Client: The target is an EfeO-type cupredoxin-like domain-containing protein from Pseudomonadota: MRWLLAAVLLAWSAAAAADMPTFTLTFKPDGTFEPARLEVPAGRFKIELINESNEPVEFESLPLRKEKVLGPGVKSFVVITISRPGEYPFFDDFHQQVRGTLVVKPE

The starting nanobody, numbered sequentially, is: QLQLVESGGGLVQAGGSLRLSCTASGSIYGPGWFRQGPGKEREFVAVIGRSGRSTYYVDSVKGRFTISRDNAKNTLYLQMNSLKSEDTAVYYCAALASRYDRYRYWGKGTRVTVSS

Predicted complex (target, then binder):
Amino acid sequence: MRWLLAAVLLAWSAAAAADMPTFTLTFKPDGTFEPARLEVPAGRFKIELINESNEPVEFESLPLRKEKVLGPGVKSFVVITISRPGEYPFFDDFHQQVRGTLVVKPE
Amino acid sequence: QLQLVESGGGLVQAGGSLRLSCTASGSIYGPGWFRQGPGKEREFVAVIGRSGRSTYYVDSVKGRFTISRDNAKNTLYLQMNSLKSEDTAVYYCAALASRYDRYRYWGKGTRVTVSS
């Protein structure tokens, strides 16, 4: 009986985790994003931010009102909620030669 | 062309405080503080996002240093508390002149000496 209740609780936790898709954005040593076009579903999702460079970097998107600075060689994340499909630019305020696009797909 | 002028350095005893300022000739993007100690490579100290809400510090200064900015004055600050001898360095601010500038501008630096 206790194990069945624990299994139900774990299933709910797993379902909650499956309802927040997770994506990765990497800041490369050459000052570029990987990927430069990040495709995500509309809704609530997490982007894990990985700084592979030895310099400070930033994820910034003006239309999404998000900014997160990262120190050299660290990891962080942002959580975004957006319902309207479209293309949303982002950039690194510390390395401005390359811009990225968050491509929010319908449904 | 962006000019950055640091000020506020000096001689201070360990445990003391200093506030550094960096005044820019125009709007600044991707600003941060860096330092170079005697015989060492230049190292990252702190960075701050455009809104002032997102910050990151090197571990050795967390809890002691605070970066801030005043966008109306094009000025970046570094409040340094509980100073240690290992904080002795020339402190530089660095920034970009626009979101499209590929060149990072550096100030000439301000010297901080922490005596024991």
């Amino acid at each position: 009986m206790r194990w069945l209740l624990a299994a139900v609780l774990l299933a709910w936790s797993a379902a909650a985790a499956a309802d927040m898709p997770t994506f990765t954005l990497t800041f490369k040593p050459d000052g570029t994003f990987e990927p430069a076009r990040l495709e995500v579903p509309a809704g609530r999702f997490k982007i894990e931010l990985i700084n592979e460079s030895n310099e400070p970097v930033e994820f910034e998107s003006l239309p999404l009102r998000k900014e997160k600075v990262l120190g050299p060689g660290v990891k962080s994340f942002v959580v975004i909620t957006i319902s309207r499909p479209g293309e949303y630019p982002f950039f690194d305020d510390f390395h401005q030669q390359v811009r990225g696009t968050l491509v929010v797909k319908p449904e | 062309q962006l000019q950055l002028v640091e000020s506020g350095g000096g001689l201070v005893q360990a445990g003391g405080s200093l506030r550094l300022s960096c005044t820019a000739s125009g709007s600044i993007y991707g600003p941060g503080w860096f330092r170079q100690g005697p015989g060492k490579e230049r190292e990252f100290v702190a960075v701050i996002g455009r809104s002032g809400r997102s910050t990151y510090y090197v571990d050795s200064v967390k809890g002691r240093f605070t970066i801030s900015r005043d966008n109306a004055k094009n000025t970046l600050y570094l409040q340094m508390n509980s100073l240690k001898s290992e904080d002795t360095a020339v402190y530089y601010c660095a920034a970009l002149a626009s979101r499209y500038d590929r060149y990072r501008y550096w100030g000439k630096g301000t010297r901080v000496t922490v005596s024991s």

Consultant: All structures and binding changes here are computed, and none is confirmed by measurement.

Client: The first trial combines S54T, Y56K and R104Q. Binder S54 touches target E67 and V69, Y56 lies against target L70, G71 and V74, and R104 bonds to target E55 and F94. Is predicted binding worse or better?

Consultant: Far worse, with no reliable placement of the binder. Losing aromatic packing or the salt bridge to E55 could matter, but the mutations cannot be judged separately.

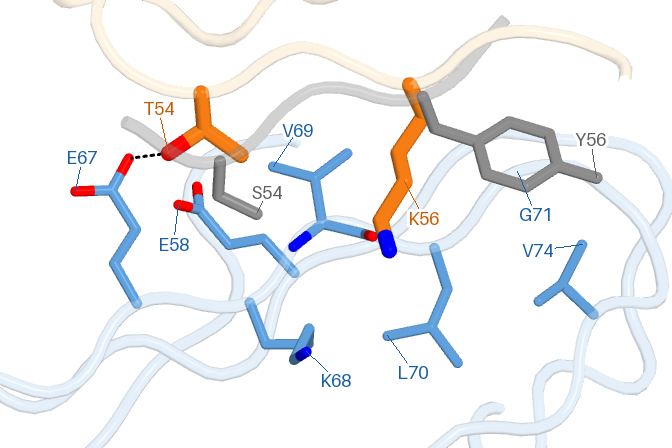
Y56K and S54T beside target E67 through G71, with old side chains gray, new ones orange and target residues blue. Throughout, dashed lines are the polar contacts of just the one model drawn; only those that persist from model to model count as bonds in the text.

Client: Binder I28 has no lasting target contact. How would I28M change engagement?

Consultant: It weakens predicted engagement. Methionine makes no steady contact either, while binder Y29 and F34 lose their packing against target D93 and P56. The effect appears indirect.

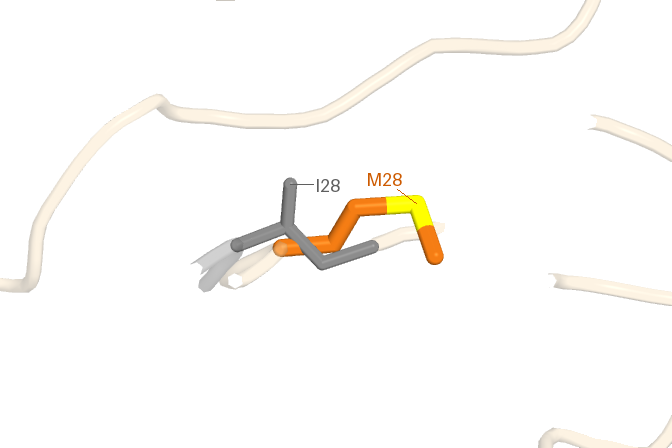
I28M, with no target residue near enough to draw.

Client: Binder S54 rests against target E67 and hydrogen-bonds to the target's V69 backbone. Say what S54D does to the interaction.

Consultant: Nothing notable; the modelled interaction holds, and the start remains the incumbent. Aspartate keeps the backbone bond and forms a salt bridge with target K68. Contacts lost elsewhere, with target D93 and E67, may cancel that gain.

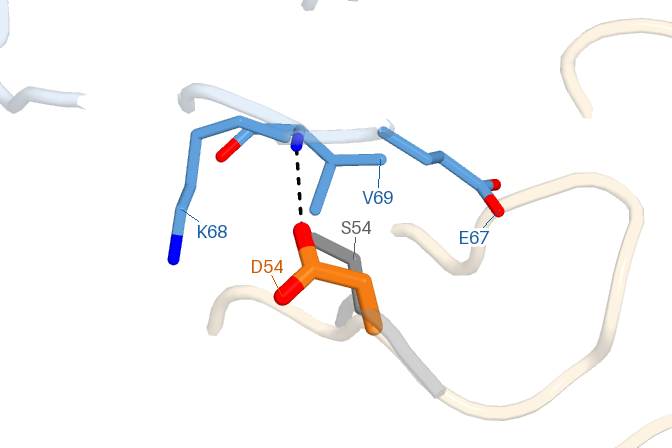
S54D beside target E67, K68 and V69.

Client: Binder Y29 leans on target D93, and binder P31 grazes target F94. Classify the effect of Y29G with P31L on affinity: enhancing, neutral or detrimental?

Consultant: Enhancing, by prediction, so this becomes the incumbent. G29 only brushes target D93 and Q96, and L31 still just grazes F94. Binder S54 gains packing against target V69, while binder R104 loses its bond to F94. These contacts do not clearly explain the gain.

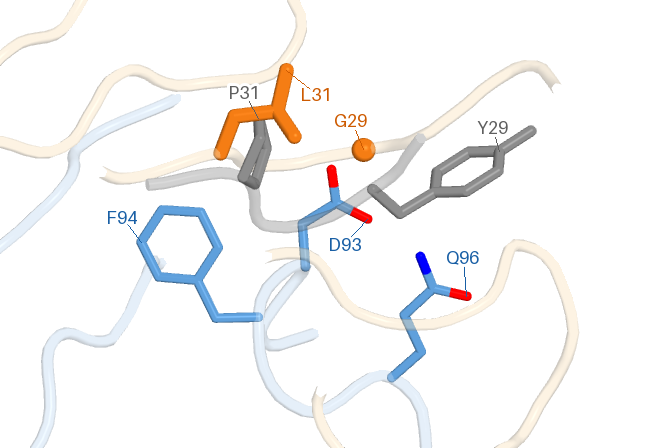
Y29G and P31L near target D93, F94 and Q96.

Client: Next come I28M, R50S and Y103R. Of the old residues, only R50 steadily contacts the target, through a backbone hydrogen bond to E67 and a salt bridge with D93. Does this variant bind more poorly than the incumbent, as my colleague thinks?

Consultant: No, it is predicted to bind more strongly, and all three mutations carry forward. S50 keeps the backbone bond, M28 and R103 make no steady contact, and binder A97 now meets target F94. Serine may fit more easily than arginine, but this trial does not isolate it.

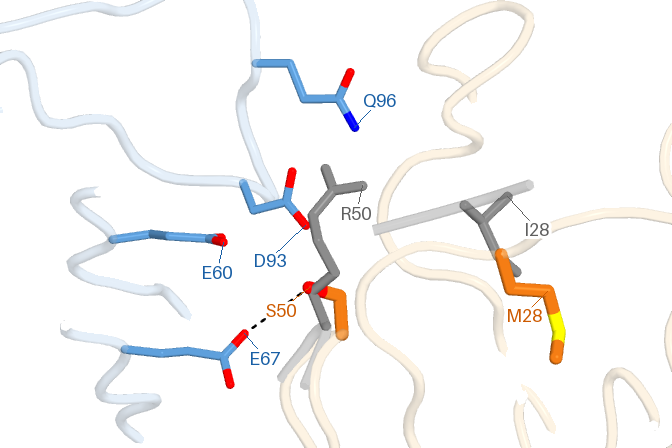
R50S and I28M, shown with target E60, E67, D93 and Q96.

Client: Binder R53 just skims target R65 and E67. Is binding worse or better with R53E?

Consultant: Worse, as modelled. Glutamate only brushes E67, but charges act at a distance, so repulsion from that acidic residue is plausible.

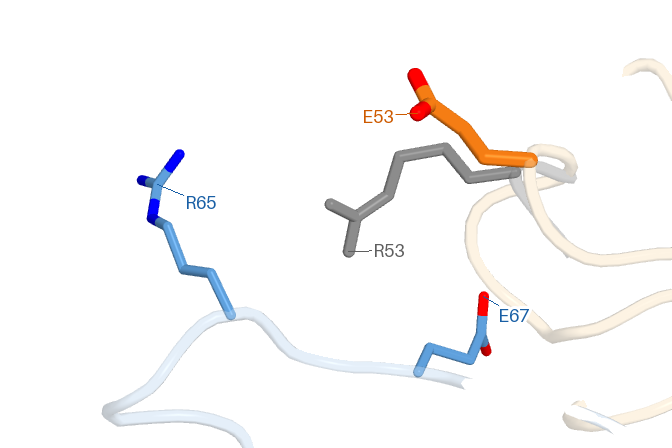
R53E near target R65 and E67.

Client: Binder G49 sits lightly against target E58, E67 and V69, S54 contacts target E67 through V69, and Y56 covers target G71 and V74. How would G49H, S54K and Y56W change engagement?

Consultant: They greatly weaken predicted engagement, leaving no dependable binding arrangement. Each adds bulk, so crowding against the target's strands is a reasonable guess.

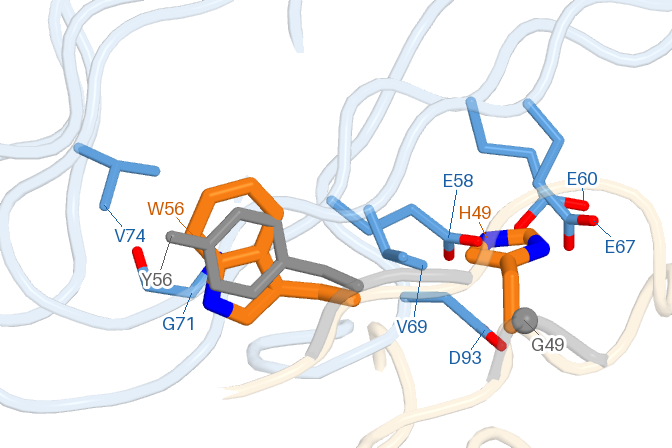
Y56W and G49H, with the variant laid onto the earlier design's pose, near target E58, E67, V69, G71 and V74.

Client: Binder Y56 still lies against target G71 and V74. Say what Y56S does to the interaction.

Consultant: It tightens the predicted interaction and gives a new incumbent. Serine nestles against target V69 and L70 and hydrogen-bonds to the G71 backbone. Binder R102 and R104 also gain hydrogen bonds, to target Q96 and F94. A short side chain probably places its hydroxyl by the backbone more readily than tyrosine can.

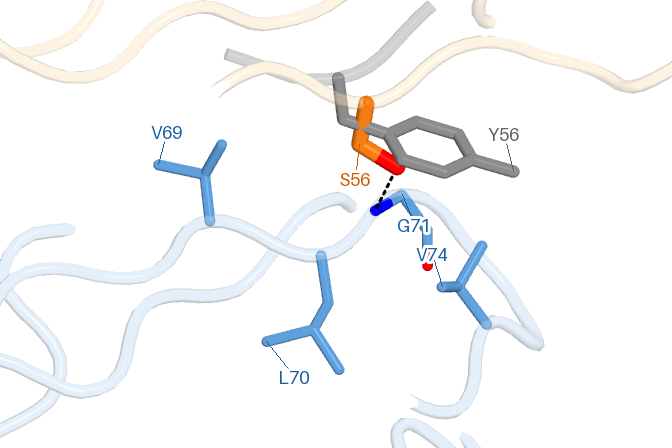
Y56S beside target V69, L70, G71 and V74.

Client: Binder V47 sits against target P56, V69 and F94. Is V47L enhancing, neutral or detrimental for affinity?

Consultant: Detrimental, by prediction. Leucine keeps those partners and reaches target L70, but binder F44, A97 and R104 lose contacts. The longer side chain may nudge its neighbours away from the target.

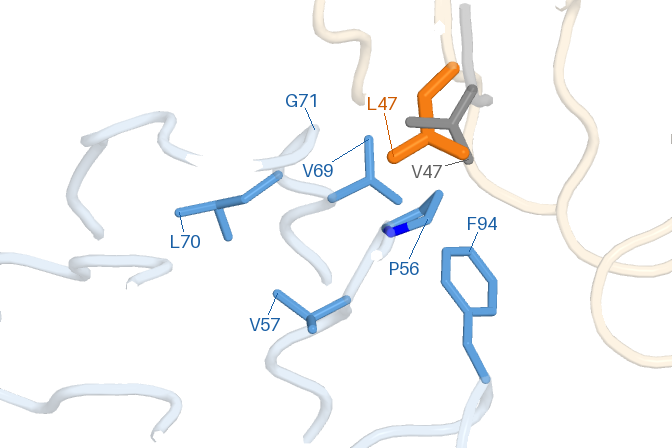
V47L among target P56, V69, L70 and F94.

Client: Binder Y100 has no steady target contact in the incumbent. My colleague expects Y100D to bind more poorly. Is that true?

Consultant: No, predicted binding is comparable, and the incumbent stays. Aspartate finds no lasting partner either, which probably explains why its charge is tolerated.

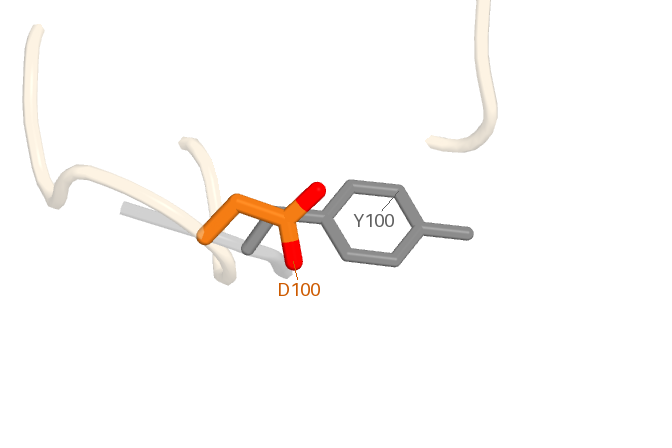
Y100D, with no target residue close enough to show.

Client: Binder S51 hydrogen-bonds to target E67 through both backbone and side chain. Is binding worse or better with S51K?

Consultant: Neither; predicted binding is about unchanged, and serine stays. Lysine merely grazes E67, and binder R102 and R104 lose hydrogen bonds. The serine's bonds seem dispensable, though attraction between lysine and E67 might compensate.

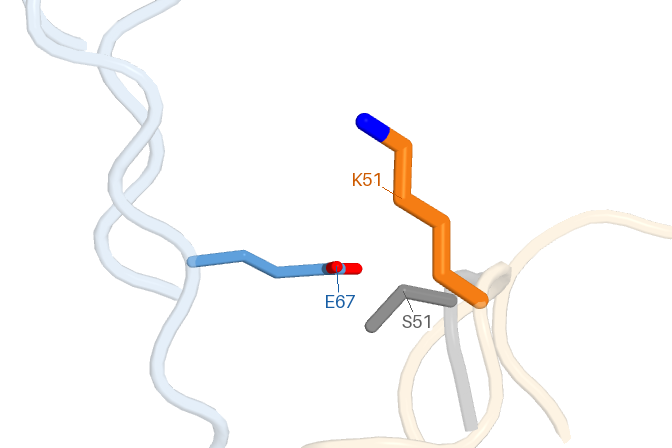
S51K beside target E67.

Client: Binder S50 hydrogen-bonds to target E67, while binder R104 forms a salt bridge with target E55 and bonds to the target's F94 backbone. How would S50D with R104F change engagement?

Consultant: The pair sharply weakens modelled engagement. D50 sits close to target E60, E67 and D93, all negatively charged. F104 settles against target P56 and F94 but gives up arginine's polar bonds. Repulsion and the missing salt bridge may both contribute.

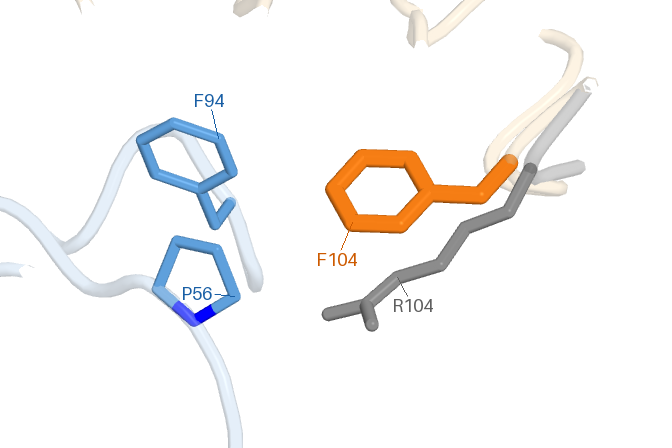
R104F near target P56 and F94, with the old binder laid onto the new pose.

Client: Binder G30 brushes target F94, S54 contacts target K68 and V69, and R102 hydrogen-bonds to target Q96. Say what G30Y, S54K and R102K do to the interaction.

Consultant: They loosen the predicted interaction greatly, and no trustworthy placement emerges. Tyrosine may not fit where glycine does, and K54 could repel target K68, but neither is tested alone.

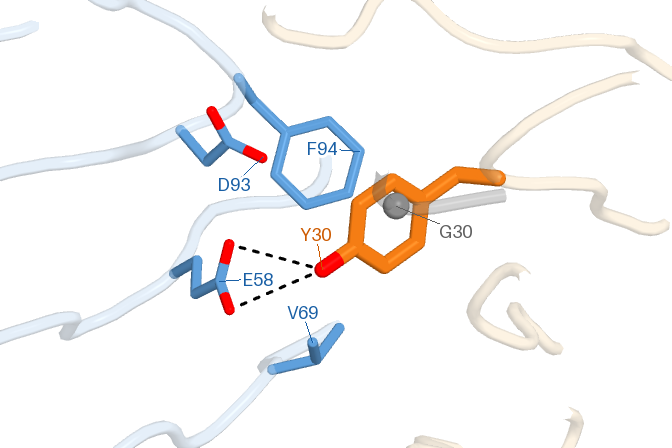
G30Y with target E58, V69, D93 and F94.

Client: Binder V47 meets target P56, V69 and F94, while binder S56 touches target V69 and L70 and bonds to the G71 backbone. How do you classify V47Y with S56V?

Consultant: Strongly detrimental to predicted affinity. Tyrosine keeps its packing partners and adds a hydrogen bond to target E58, while valine touches V69, L70 and G71 without the backbone bond. Extra bulk and the lost serine hydroxyl may outweigh the new contacts.

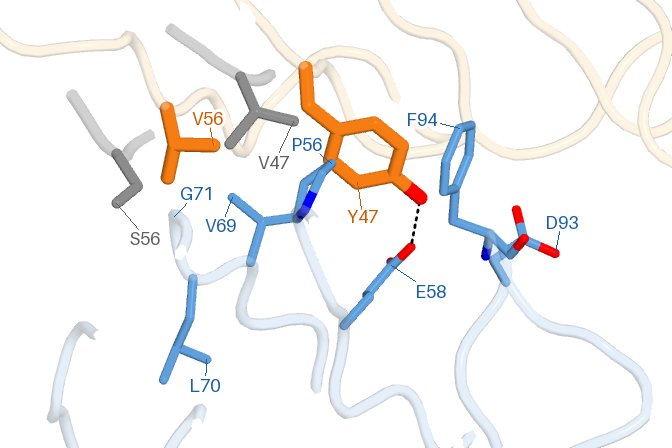
V47Y and S56V among target P56, E58, V69, L70, G71 and F94.

Client: Now V47W, S56D and R104Y. Binder V47 and S56 have those same partners, and binder R104 holds target E55 and F94. Is my colleague right to expect poorer binding?

Consultant: Yes, predicted binding is far poorer, with no credible arrangement to inspect. A compact hydrophobic group, a hydroxyl and a positive charge all go at once, so the cause is unresolved.

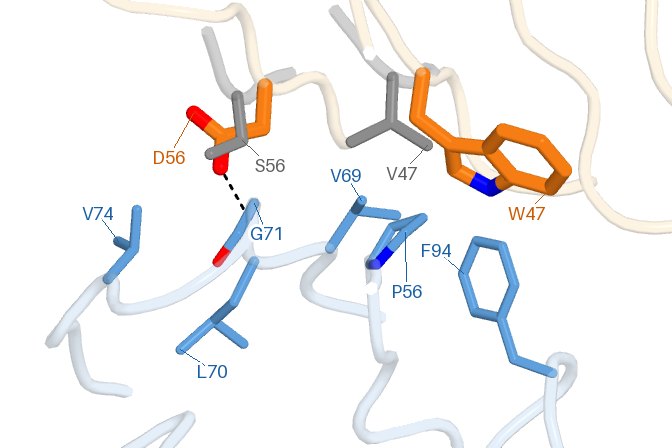
S56D and V47W with target P56, V69, L70, G71 and F94.

Client: Binder S54 contacts target K68 and V69, T55 skims that same V69, and L96 rests on target P56 and F94. Is binding worse or better with S54W, T55I and L96R?

Consultant: Far worse in the prediction, and the binder's position is uncertain. A large ring beside the target's strand or a charge on its hydrophobic patch could be responsible.

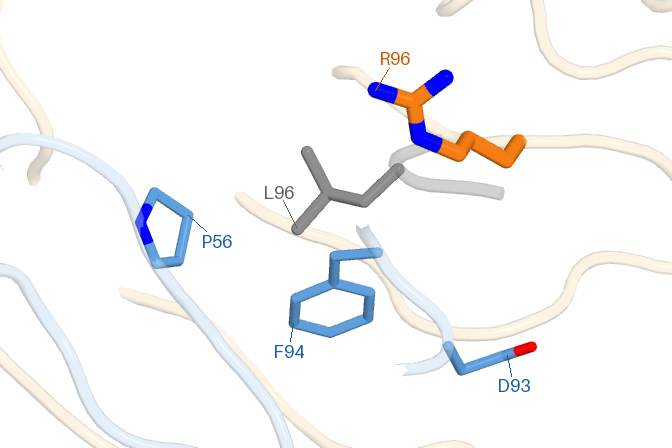
L96R near target P56, D93 and F94, with the variant laid onto the earlier design's pose.

Client: Binder G49 grazes target E58, E67 and V69, and binder L96 spans target P56 and F94. How would G49D with L96I change engagement?

Consultant: They weaken computed engagement. D49 presses against E67 and lies near E58, while I96 touches F94 but misses P56. Binder S50 and S51 lose their backbone bonds to E67. Charge repulsion and reduced packing are both plausible causes.

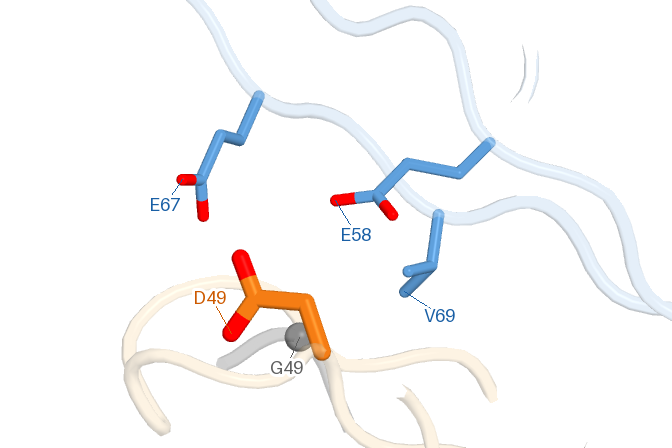
G49D beside target E58, E67 and V69.

Client: Binder S51 bonds to target E67, and binder S54 touches target K68 and bonds to the V69 backbone. Say what S51D with S54T does to the interaction.

Consultant: The predicted interaction holds, and so does the incumbent. D51 trades its bonds for a like charge near E67, while T54 keeps the backbone bond and lies along E67, K68 and V69. That packing may offset some repulsion.

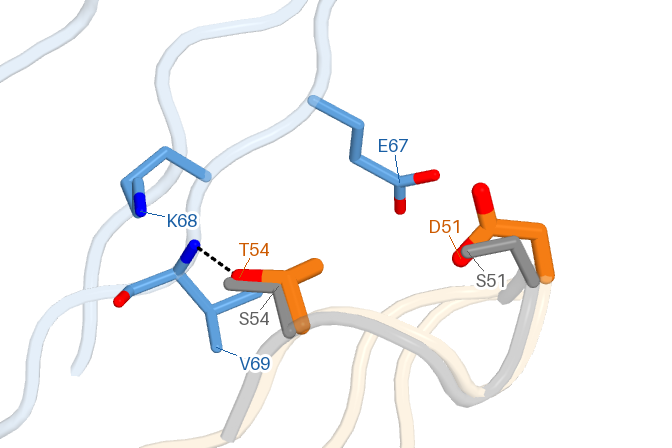
S54T and S51D beside target E67, K68 and V69.

Client: Binder L96 lies against target P56 and F94. Classify the effect of L96R alone on affinity.

Consultant: Detrimental, as predicted. Arginine touches F94 and hydrogen-bonds to its backbone but leaves P56, and binder A97, R102 and R104 lose contacts. Leucine's nonpolar shape seems to bridge this patch better.

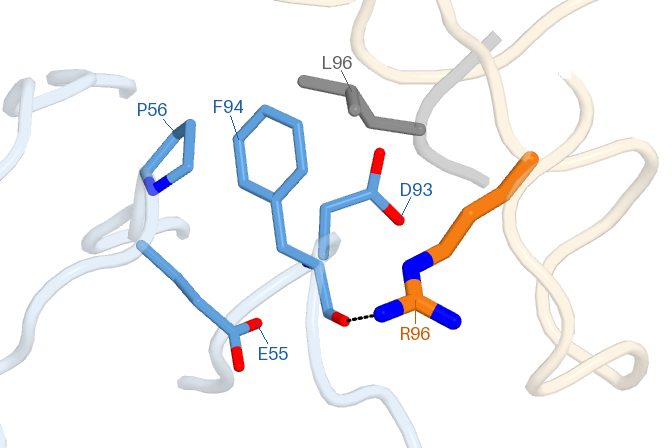
L96R near target E55, P56, D93 and F94.

Client: Which design is best overall?

Consultant: The incumbent carrying I28M, Y29G, P31L, R50S, Y56S and Y103R. Its interface is confidently modelled, and it is predicted to bind far better than the start: QLQLVESGGGLVQAGGSLRLSCTASGSMGGLGWFRQGPGKEREFVAVIGSSGRSTSYVDSVKGRFTISRDNAKNTLYLQMNSLKSEDTAVYYCAALASRYDRRRYWGKGTRVTVSS

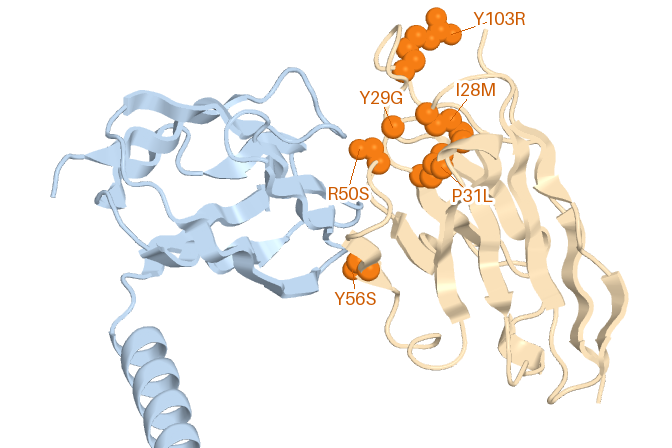
The final complex, with the target pale blue, the binder pale orange and side chains that differ from the start as orange spheres.

Client: What does this target want from a binder?

Consultant: The predictions favor hydrophobic cover for target P56, V69 and F94, supplied by binder F34, F44, V47 and L96. Fit appears to matter, since valine beats leucine at 47, and leucine beats arginine at 96.

Along target E67 through G71, they favor small hydrogen-bonding residues, with serines at binder 50, 51, 54 and 56. The evidence is clearest at 56, while 51 and 54 tolerate some substitution. Binder R104 pairs with target E55, R102 bonds to target Q96, and A97 rests against target D93.

They disfavor acidic residues at binder 49, 50 and 53, near target E67, as well as bulky residues at 49, 54 and 56 and the loss of R104. Much of that caution rests on combined mutations, so it is less certain than the preferences at 47, 53, 56 and 96.